The surface that the binder covers is one face of bL21, a protein of the bacterial large ribosomal subunit. It is built mostly from β-strands with a few loops, and it mixes greasy side chains with charged and polar ones. The binder is a nanobody. Every structure here is a computed model, and every verdict on binding comes from a predicted interface, not a measurement.

Target, bL21: MYAIIESGGMQFRVEPGLKLNVPRIQAEEGDPVKLDRVMLVADGEKVSVGNPLVEGASVDAQVVEHGRGSKITVYKRKKRKGYEKTIGHRQDYTRIEIKSINT
Starting nanobody: QVQLQESGGGLVQAGGSLRLSCKASGITYDIFLMTWYRQAPGKERELVALILNGVKTHTVDSVKGRFTISRDNVQNTVYLEMNNLKPEDTAVYYCNALLEGEVAGYWGQGTQVTVSS

In silico complex, binder last:
Amino acid sequence: MYAIIESGGMQFRVEPGLKLNVPRIQAEEGDPVKLDRVMLVADGEKVSVGNPLVEGASVDAQVVEHGRGSKITVYKRKKRKGYEKTIGHRQDYTRIEIKSINT
Amino acid sequence: QVQLQESGGGLVQAGGSLRLSCKASGITYDIFLMTWYRQAPGKERELVALILNGVKTHTVDSVKGRFTISRDNVQNTVYLEMNNLKPEDTAVYYCNALLEGEVAGYWGQGTQVTVSS
Repeated sequence: MYAIIESGGMQFRVEPGLKLNVPRIQAEEGDPVKLDRVMLVADGEKVSVGNPLVEGASVDAQVVEHGRGSKITVYKRKKRKGYEKTIGHRQDYTRIEIKSINT
Repeated sequence: QVQLQESGGGLVQAGGSLRLSCKASGITYDIFLMTWYRQAPGKERELVALILNGVKTHTVDSVKGRFTISRDNVQNTVYLEMNNLKPEDTAVYYCNALLEGEVAGYWGQGTQVTVSS
């Protein structure tokens, strides 16, 4: 059984027991988190597809840790107004463990 | 790098047909799931159809019987055949590929479909 979820503008395939990094969620380490933007649920041959979300579906997860991913530098030139500031960008993430997929 | 390229969009009158293509290149693993989404102006992106493991297909109720998804496994290309098109089908159509062993999918840039009355 797996689900496709949306979190932080990204889409993820998840199943119970999976640990993955998602865009930062406001929660403390060890806290339960309910992920309610479920786009698809597959249970063997049975596939429930959302339009755009599967009604009544959610994913229970637990926060493992928060952190920062690898440095990612995004250079974006603003139009000329004297000068342009280049800012290094790091991805804040939350590592979660998937506990269950609820339908 | 993995790249998805949609094609086949355009302007068509109501009742007409179009065939969209999504070609995947630069892939290092088999494709687990290919999905077509669409997004109309001012609306959320919605799922239209998917093909799982290259063989199992599903379409949402709003397009059931009108749209058919298929895949050419040799060319890593997924097709969306759209028949009996309605103005409500007007949107940018995107494909998404989720590779075997990967968690996050890849998006194409989209192709515009416009259905006139």

Residues are counted straight along each chain, not by an antibody numbering scheme. At the start, the binder's first CDR loop lays F32 on the target's Y2 and R13, and L33 on I4. In CDR2, L50 meets L40, H58 meets V49, and K56 forms a salt bridge with E45. In CDR3, L98 rests on R13 and V103 on F12. Framework residues add to the edges, among them W107 against Q11. This design is the first reference, a title that passes on whenever a round produces a better prediction.

Problem: Two CDR3 residues change, N96 near the target's Q11 and E102 near its R13. Is N96D/E102F expected to increase the affinity of the binder for the target?
Solution: No; no real change is expected, and the reference stays. D96 gains a hydrogen bond to Q11, while position 102 loses the one its backbone made to R13. The E44 salt bridge with the target's R37 also goes. Gains and losses may roughly cancel.

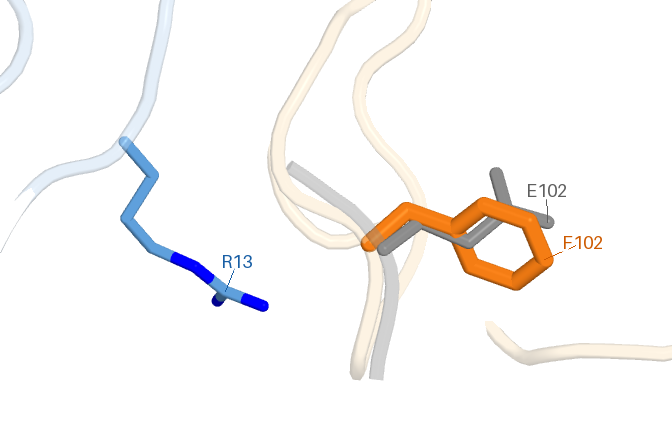
Close-up of E102F beside the target's R13, with the old side chain gray, the new one orange and the target blue. In every panel, a dashed line is a polar contact in that particular model; the discussion ignores those that don't recur across predictions.

Problem: K56 in CDR2 becomes leucine and V103 in CDR3 becomes glutamate. If K56L/V103E were made, would predicted binding to the target suffer?
Solution: Yes, binding is expected to suffer, so the reference stays. K56 pairs its positive charge with the target's E45, and leucine cannot. V103 rests on F12, a greasy spot where a charged glutamate is probably unwelcome. The two replacements come together, so their shares of the loss are unknown.

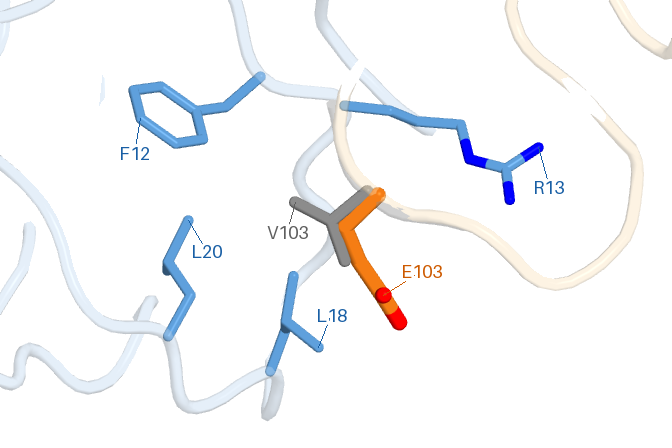
Close-up of V103E laid onto the reference's pose, with the target's F12, R13, L18 and L20.

Problem: F32 in CDR1 becomes tryptophan, and G105, late in CDR3, becomes leucine. Is the F32W/G105L variant predicted to retain less affinity for the target than the reference?
Solution: Yes, it is predicted to retain less, and the reference stays. F32 lies on Y2 and R13, while G105 only grazes Q11. The model gives no dependable placement for either new side chain. Tryptophan is aromatic too, so the extra bulk may be the trouble, but the contacts do not settle it.

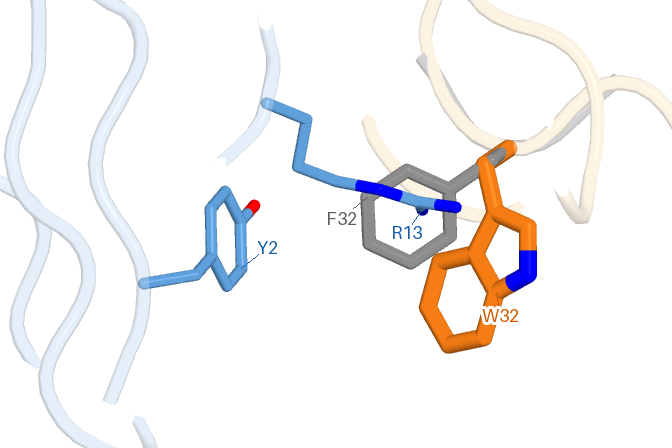
Close-up of F32W laid onto the reference's pose, with the target's Y2 and R13.

Problem: L33 in CDR1 becomes proline and L98 in CDR3 becomes arginine. Quick question: does L33P/L98R make the binder bind the target better, by prediction?
Solution: No, it is predicted to bind worse, and the reference stays. L33 covers the target's I4 and L98 covers R13. An arginine at 98 would bring a positive charge up to the positive R13, a likely source of repulsion, though L33P may share the blame.

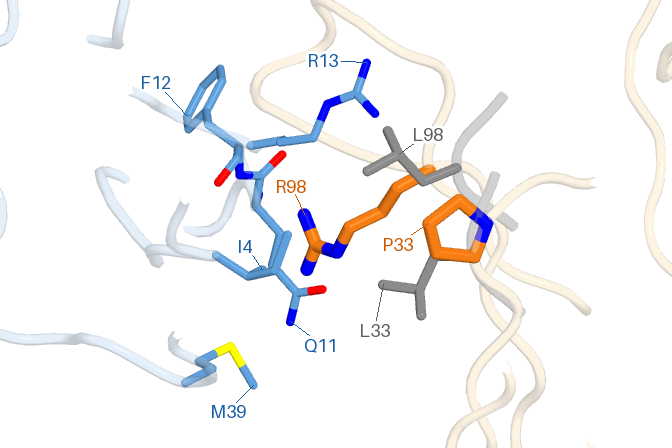
Close-up of L33P and L98R laid onto the reference's pose, with the target's I4, Q11, F12, R13 and M39.

Problem: L50 and H58 in CDR2 become serine and glutamate, and E100 in CDR3 becomes aspartate. Is L50S/H58E/E100D expected to increase the affinity of the binder for the target?
Solution: No; a decrease is expected, and the reference stays. L50 packs against L40 and H58 against V49, both greasy target residues, so swapping in polar or charged groups probably costs contact. E100 has no steady partner to lose.

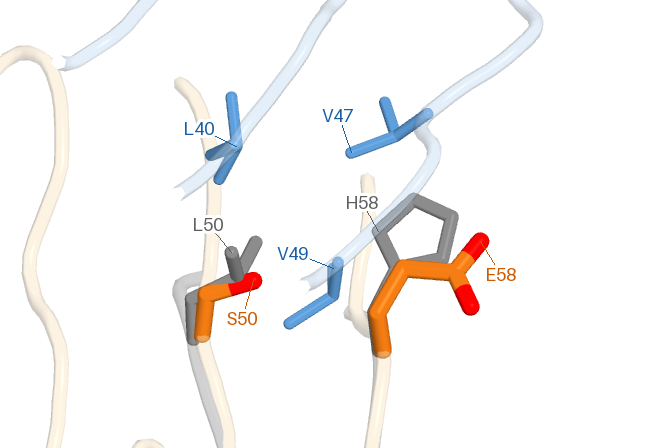
Close-up of L50S and H58E laid onto the reference's pose, with the target's L40, V47 and V49.

Problem: One replacement falls in each CDR: F32 and H58 become isoleucine, and G105 becomes asparagine. If F32I/H58I/G105N were made, would predicted binding suffer?
Solution: Yes, a loss is expected, and the reference stays. F32 gives up an aromatic ring that lay on Y2 and R13. H58 already sits on V49, yet a greasier residue there brings no visible benefit in this company. With three changes at once, the cause stays open.

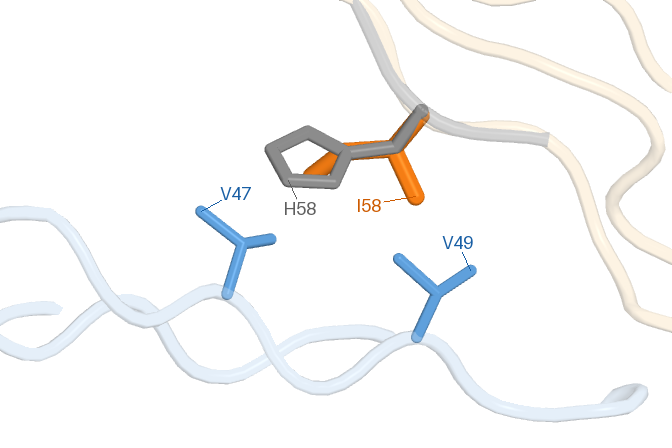
Close-up of H58I laid onto the reference's pose, with the target's V47 and V49.

Problem: L50 in CDR2 becomes asparagine, while L98 and G101 in CDR3 become glycine and threonine. Is the L50N/L98G/G101T variant predicted to retain less affinity than the reference?
Solution: Yes, it is predicted to retain less, and the reference stays. Two leucines that cover the target's L40 and R13 give way to a polar residue and to no side chain at all. Lost greasy contact is the likely reason; G101 merely brushes R13.

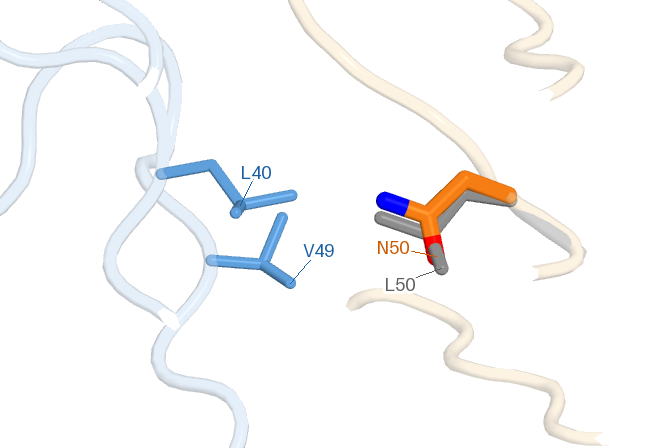
Close-up of L50N laid onto the reference's pose, with the target's L40 and V49.

Problem: Two neighbors at the tip of CDR3 change, G101 to glutamine and E102 to tryptophan. Quick question: does G101Q/E102W make the binder bind the target better, by prediction?
Solution: No, predicted binding stays about the same, and so does the reference. G101 has only a slight touch on R13, and E102 reaches R13 through its backbone rather than its side chain. That may be why new side chains matter little here.

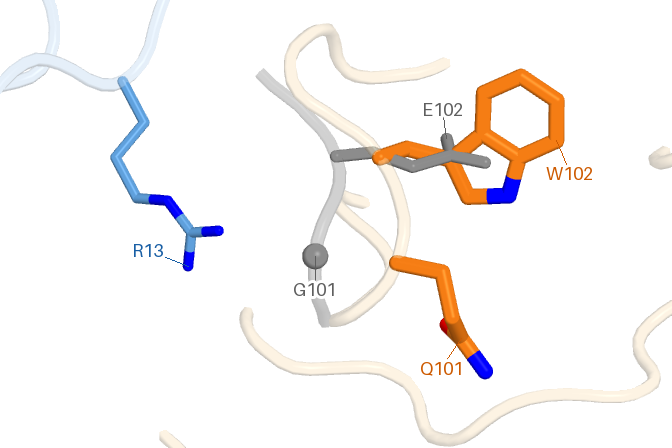
Close-up of G101Q and E102W laid onto the reference's pose, with the target's R13.

Problem: F32 in CDR1 becomes serine, L50 in CDR2 becomes phenylalanine, and E100 in CDR3 becomes tryptophan. Is F32S/L50F/E100W expected to increase the affinity of the binder for the target?
Solution: No; a decrease is expected, and the reference stays. Small, polar serine cannot replace the ring that lay on Y2 and R13. L50F keeps a greasy group facing L40 but makes it larger, which may not fit. The round cannot separate these effects.

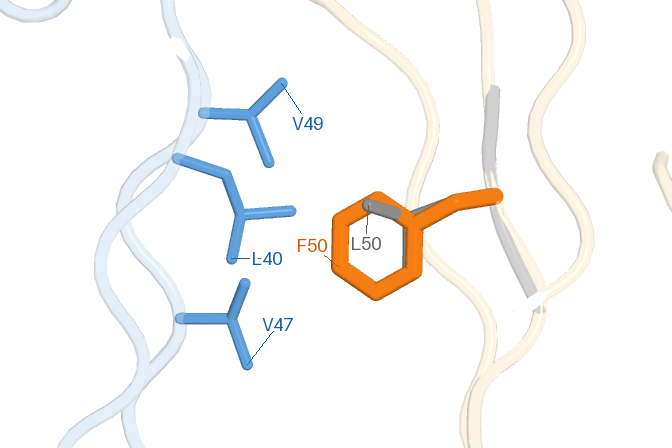
Close-up of L50F laid onto the reference's pose, with the target's L40, V47 and V49.

Problem: Both replacements are in CDR3: E100 becomes glycine and G105 becomes arginine. If E100G/G105R were made, would predicted binding to the target suffer?
Solution: Yes, binding is expected to suffer, and the reference stays. The old contacts say little about why: E100 has no steady partner on the target, and G105 only skims Q11. The modelled variant is too uncertain to show what the arginine does.

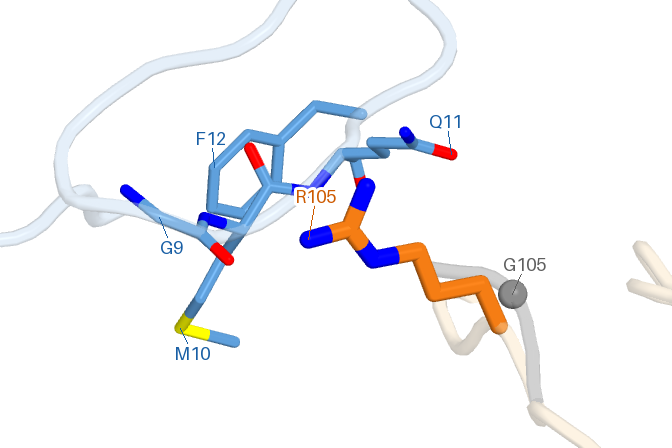
Close-up of G105R laid onto the reference's pose, with the target's G9, M10, Q11 and F12.

Problem: L50 in CDR2 and G105 in CDR3 both become valine. Is the L50V/G105V variant predicted to retain less affinity for the target than the reference?
Solution: Yes, it is predicted to retain less, and the reference stays. Valine is greasy like leucine but shorter, so at position 50 it may fill less of the space against L40. What valine does at 105, beside Q11, is not clear from the model.

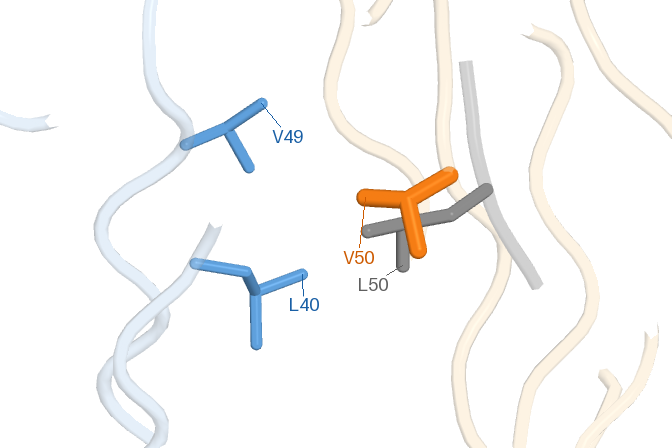
Close-up of L50V, with the target's L40 and V49.

Problem: F32 in CDR1 becomes glutamate and G105 in CDR3 becomes phenylalanine. Quick question: does F32E/G105F make the binder bind the target better, by prediction?
Solution: Yes, predicted binding goes up by a large step, and this variant becomes the reference. E32 now forms a salt bridge with the target's R13, a pairing of opposite charges. F105 packs on I4, Q11 and F12, where glycine had almost nothing to offer. The whole pose shifts too, and Y37, R45 and K56 gain polar contacts, so neither replacement can claim the credit alone.

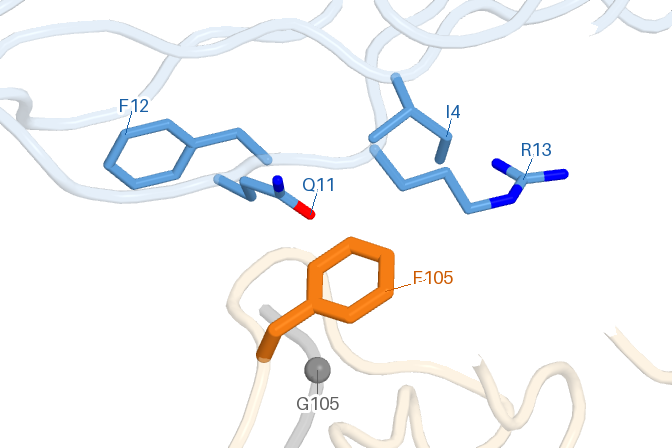
Close-up of G105F, with the target's I4, Q11, F12 and R13.

Problem: On this new reference, L50 and H58 in CDR2 become phenylalanine, and V103 in CDR3 becomes leucine. Is L50F/H58F/V103L expected to increase the affinity of the binder for the target?
Solution: No; a large decrease is expected, and the reference stays. After the shift, L50 and H58 both pack on V49, and V103 packs on L18 while its backbone pairs with that of R13. All three newcomers are greasy but bigger than valine, so crowding is a plausible cause.

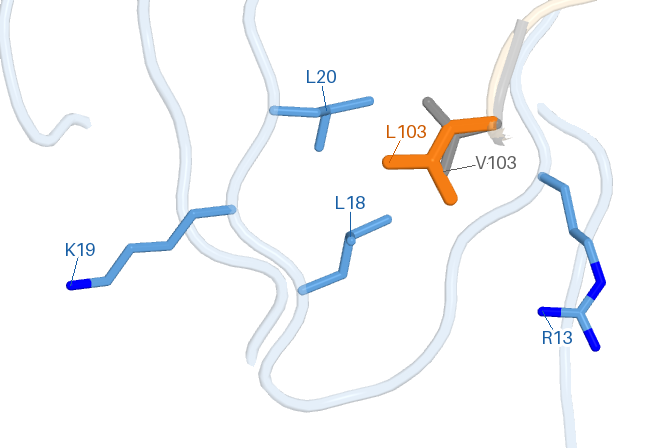
Close-up of V103L laid onto the reference's pose, with the target's R13, L18, K19 and L20.

Problem: In CDR1, Y29 becomes glycine and L33 isoleucine; in CDR3, E102 becomes histidine. If Y29G/L33I/E102H were made, would predicted binding to the target suffer?
Solution: No, binding is actually expected to improve, and the variant becomes the reference. The contacts explain this only in part. I33 now grazes Y2 and I4, and L52 gains packing on V47 as the pose shifts, but R45 loses its salt bridge with the target's E6. G29 and H102 touch nothing steadily.

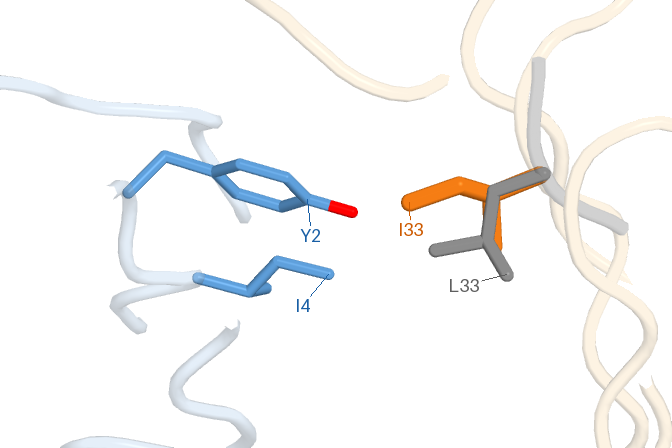
Close-up of L33I, with the target's Y2 and I4.

Problem: E32 in CDR1 becomes leucine, while H102 and F105 in CDR3 become glutamate and glycine. Is the E32L/H102E/F105G variant predicted to retain less affinity for the target than the reference?
Solution: Yes, it is predicted to retain much less, and the reference stays. Leucine has no charge to offer R13, and glycine has no ring to lay on I4, Q11 and F12. Losing both anchors probably accounts for much of the drop.

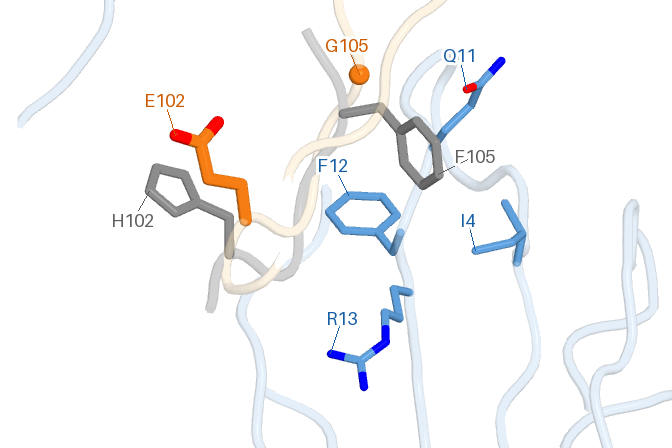
Close-up of H102E and F105G, with the target's I4, Q11, F12 and R13.

Problem: E32 in CDR1 becomes arginine and L52 in CDR2 becomes phenylalanine. Quick question: does E32R/L52F make the binder bind the target better, by prediction?
Solution: No, it is predicted to bind far worse, and the reference stays. F52 still packs on V47, as L52 did. Position 32 changes more: its salt bridge with R13 disappears, and arginine finds no steady partner, probably because like charges repel.

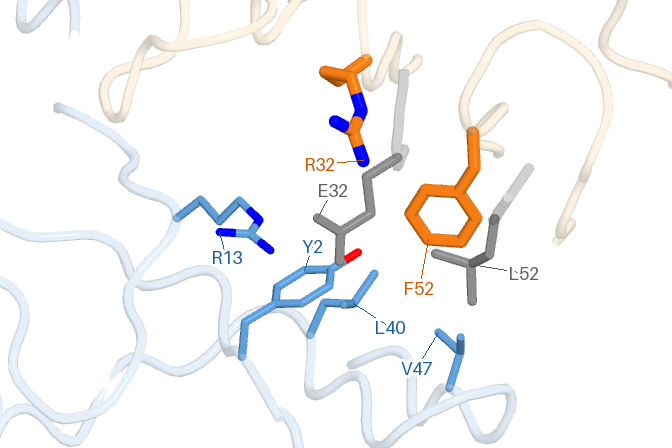
Close-up of E32R and L52F, with the target's Y2, R13, L40 and V47.

Problem: T57 in CDR2 becomes isoleucine and L99 in CDR3 becomes proline. Is T57I/L99P expected to increase the affinity of the binder for the target?
Solution: Yes, an increase is expected, and the variant becomes the reference. Neither position touches the target steadily before or after. Elsewhere I33 settles onto I4 and K56 onto V47, while L47 leaves V49. Why the two replacements should cause this, the contacts do not show.

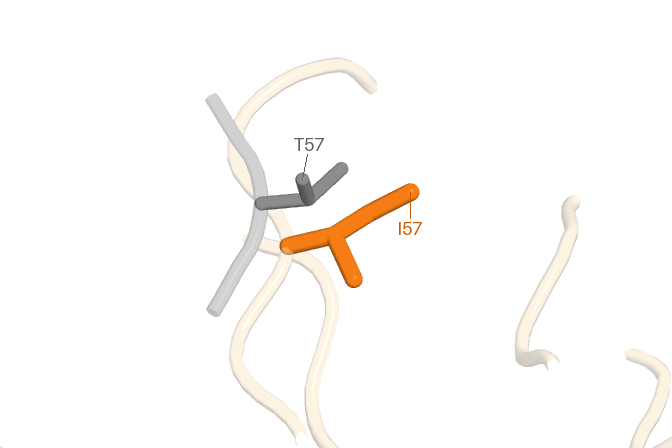
Close-up of T57I, with no target residue near enough to be drawn.

Problem: G29 in CDR1 becomes phenylalanine and F105 in CDR3 becomes alanine. If G29F/F105A were made, would predicted binding to the target suffer?
Solution: Yes, binding is expected to suffer badly, and the reference stays. F105 packs on I4, Q11 and F12, and alanine is too small to cover all three. That is the likelier reason, since G29 has no steady contact, though G29F is not tested alone.

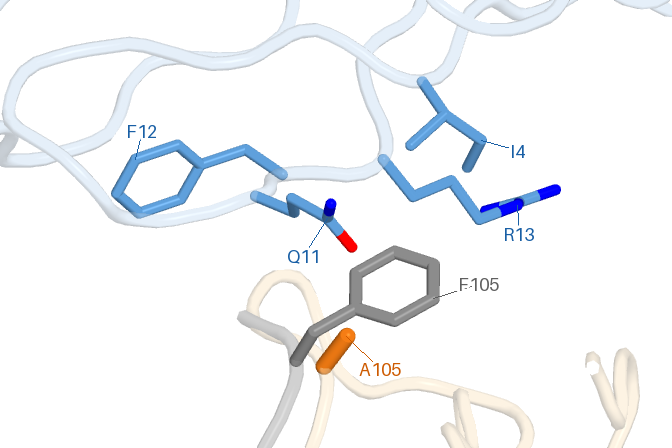
Close-up of F105A, with the target's I4, Q11, F12 and R13.

The best design overall is therefore the reference from the T57I/L99P round, predicted to bind far better than the start. It carries Y29G, F32E, L33I, T57I, L99P, E102H and G105F.

Final nanobody: QVQLQESGGGLVQAGGSLRLSCKASGITGDIEIMTWYRQAPGKERELVALILNGVKIHTVDSVKGRFTISRDNVQNTVYLEMNNLKPEDTAVYYCNALPEGHVAFYWGQGTQVTVSS

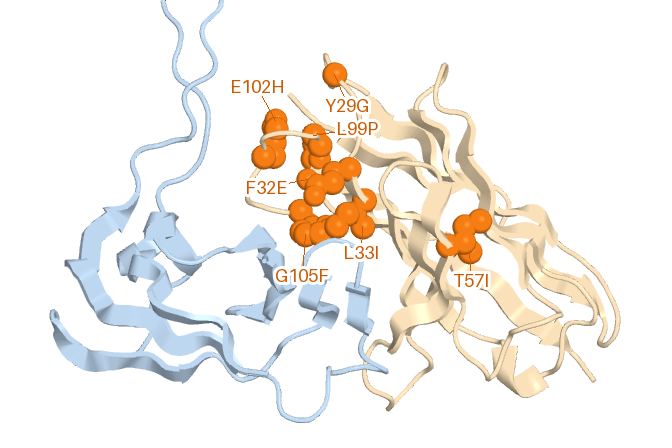
The whole final complex, target pale blue and binder pale orange, with the side chains that differ from the start shown as orange spheres.

What does this target want from a binder? The predictions favor an acidic residue at position 32, facing the target's R13: every design with another residue there ranks lower, though always with other changes alongside. They favor a large aromatic ring at 105, over I4, Q11 and F12; glycine, alanine, valine, leucine, asparagine and arginine all appear in weaker designs. In CDR2, leucine at 50 and histidine at 58 are best left alone beside V49, since every round that changes either one loses ground. Valine at 103 suits the greasy patch of F12, L18 and L20, where glutamate and leucine both come with losses. Leucine at 98, against R13, also looks worth keeping, as does a lysine at 56 near E45, on thinner evidence. Position 102 is tolerant, with phenylalanine, tryptophan and histidine all appearing without a predicted loss. What to avoid is positive charge facing R13, polar groups against the greasy strands, and extra bulk where a leucine or valine already fits. Most of these lessons rest on replacements made together, so each is a lead to test singly, not a settled rule.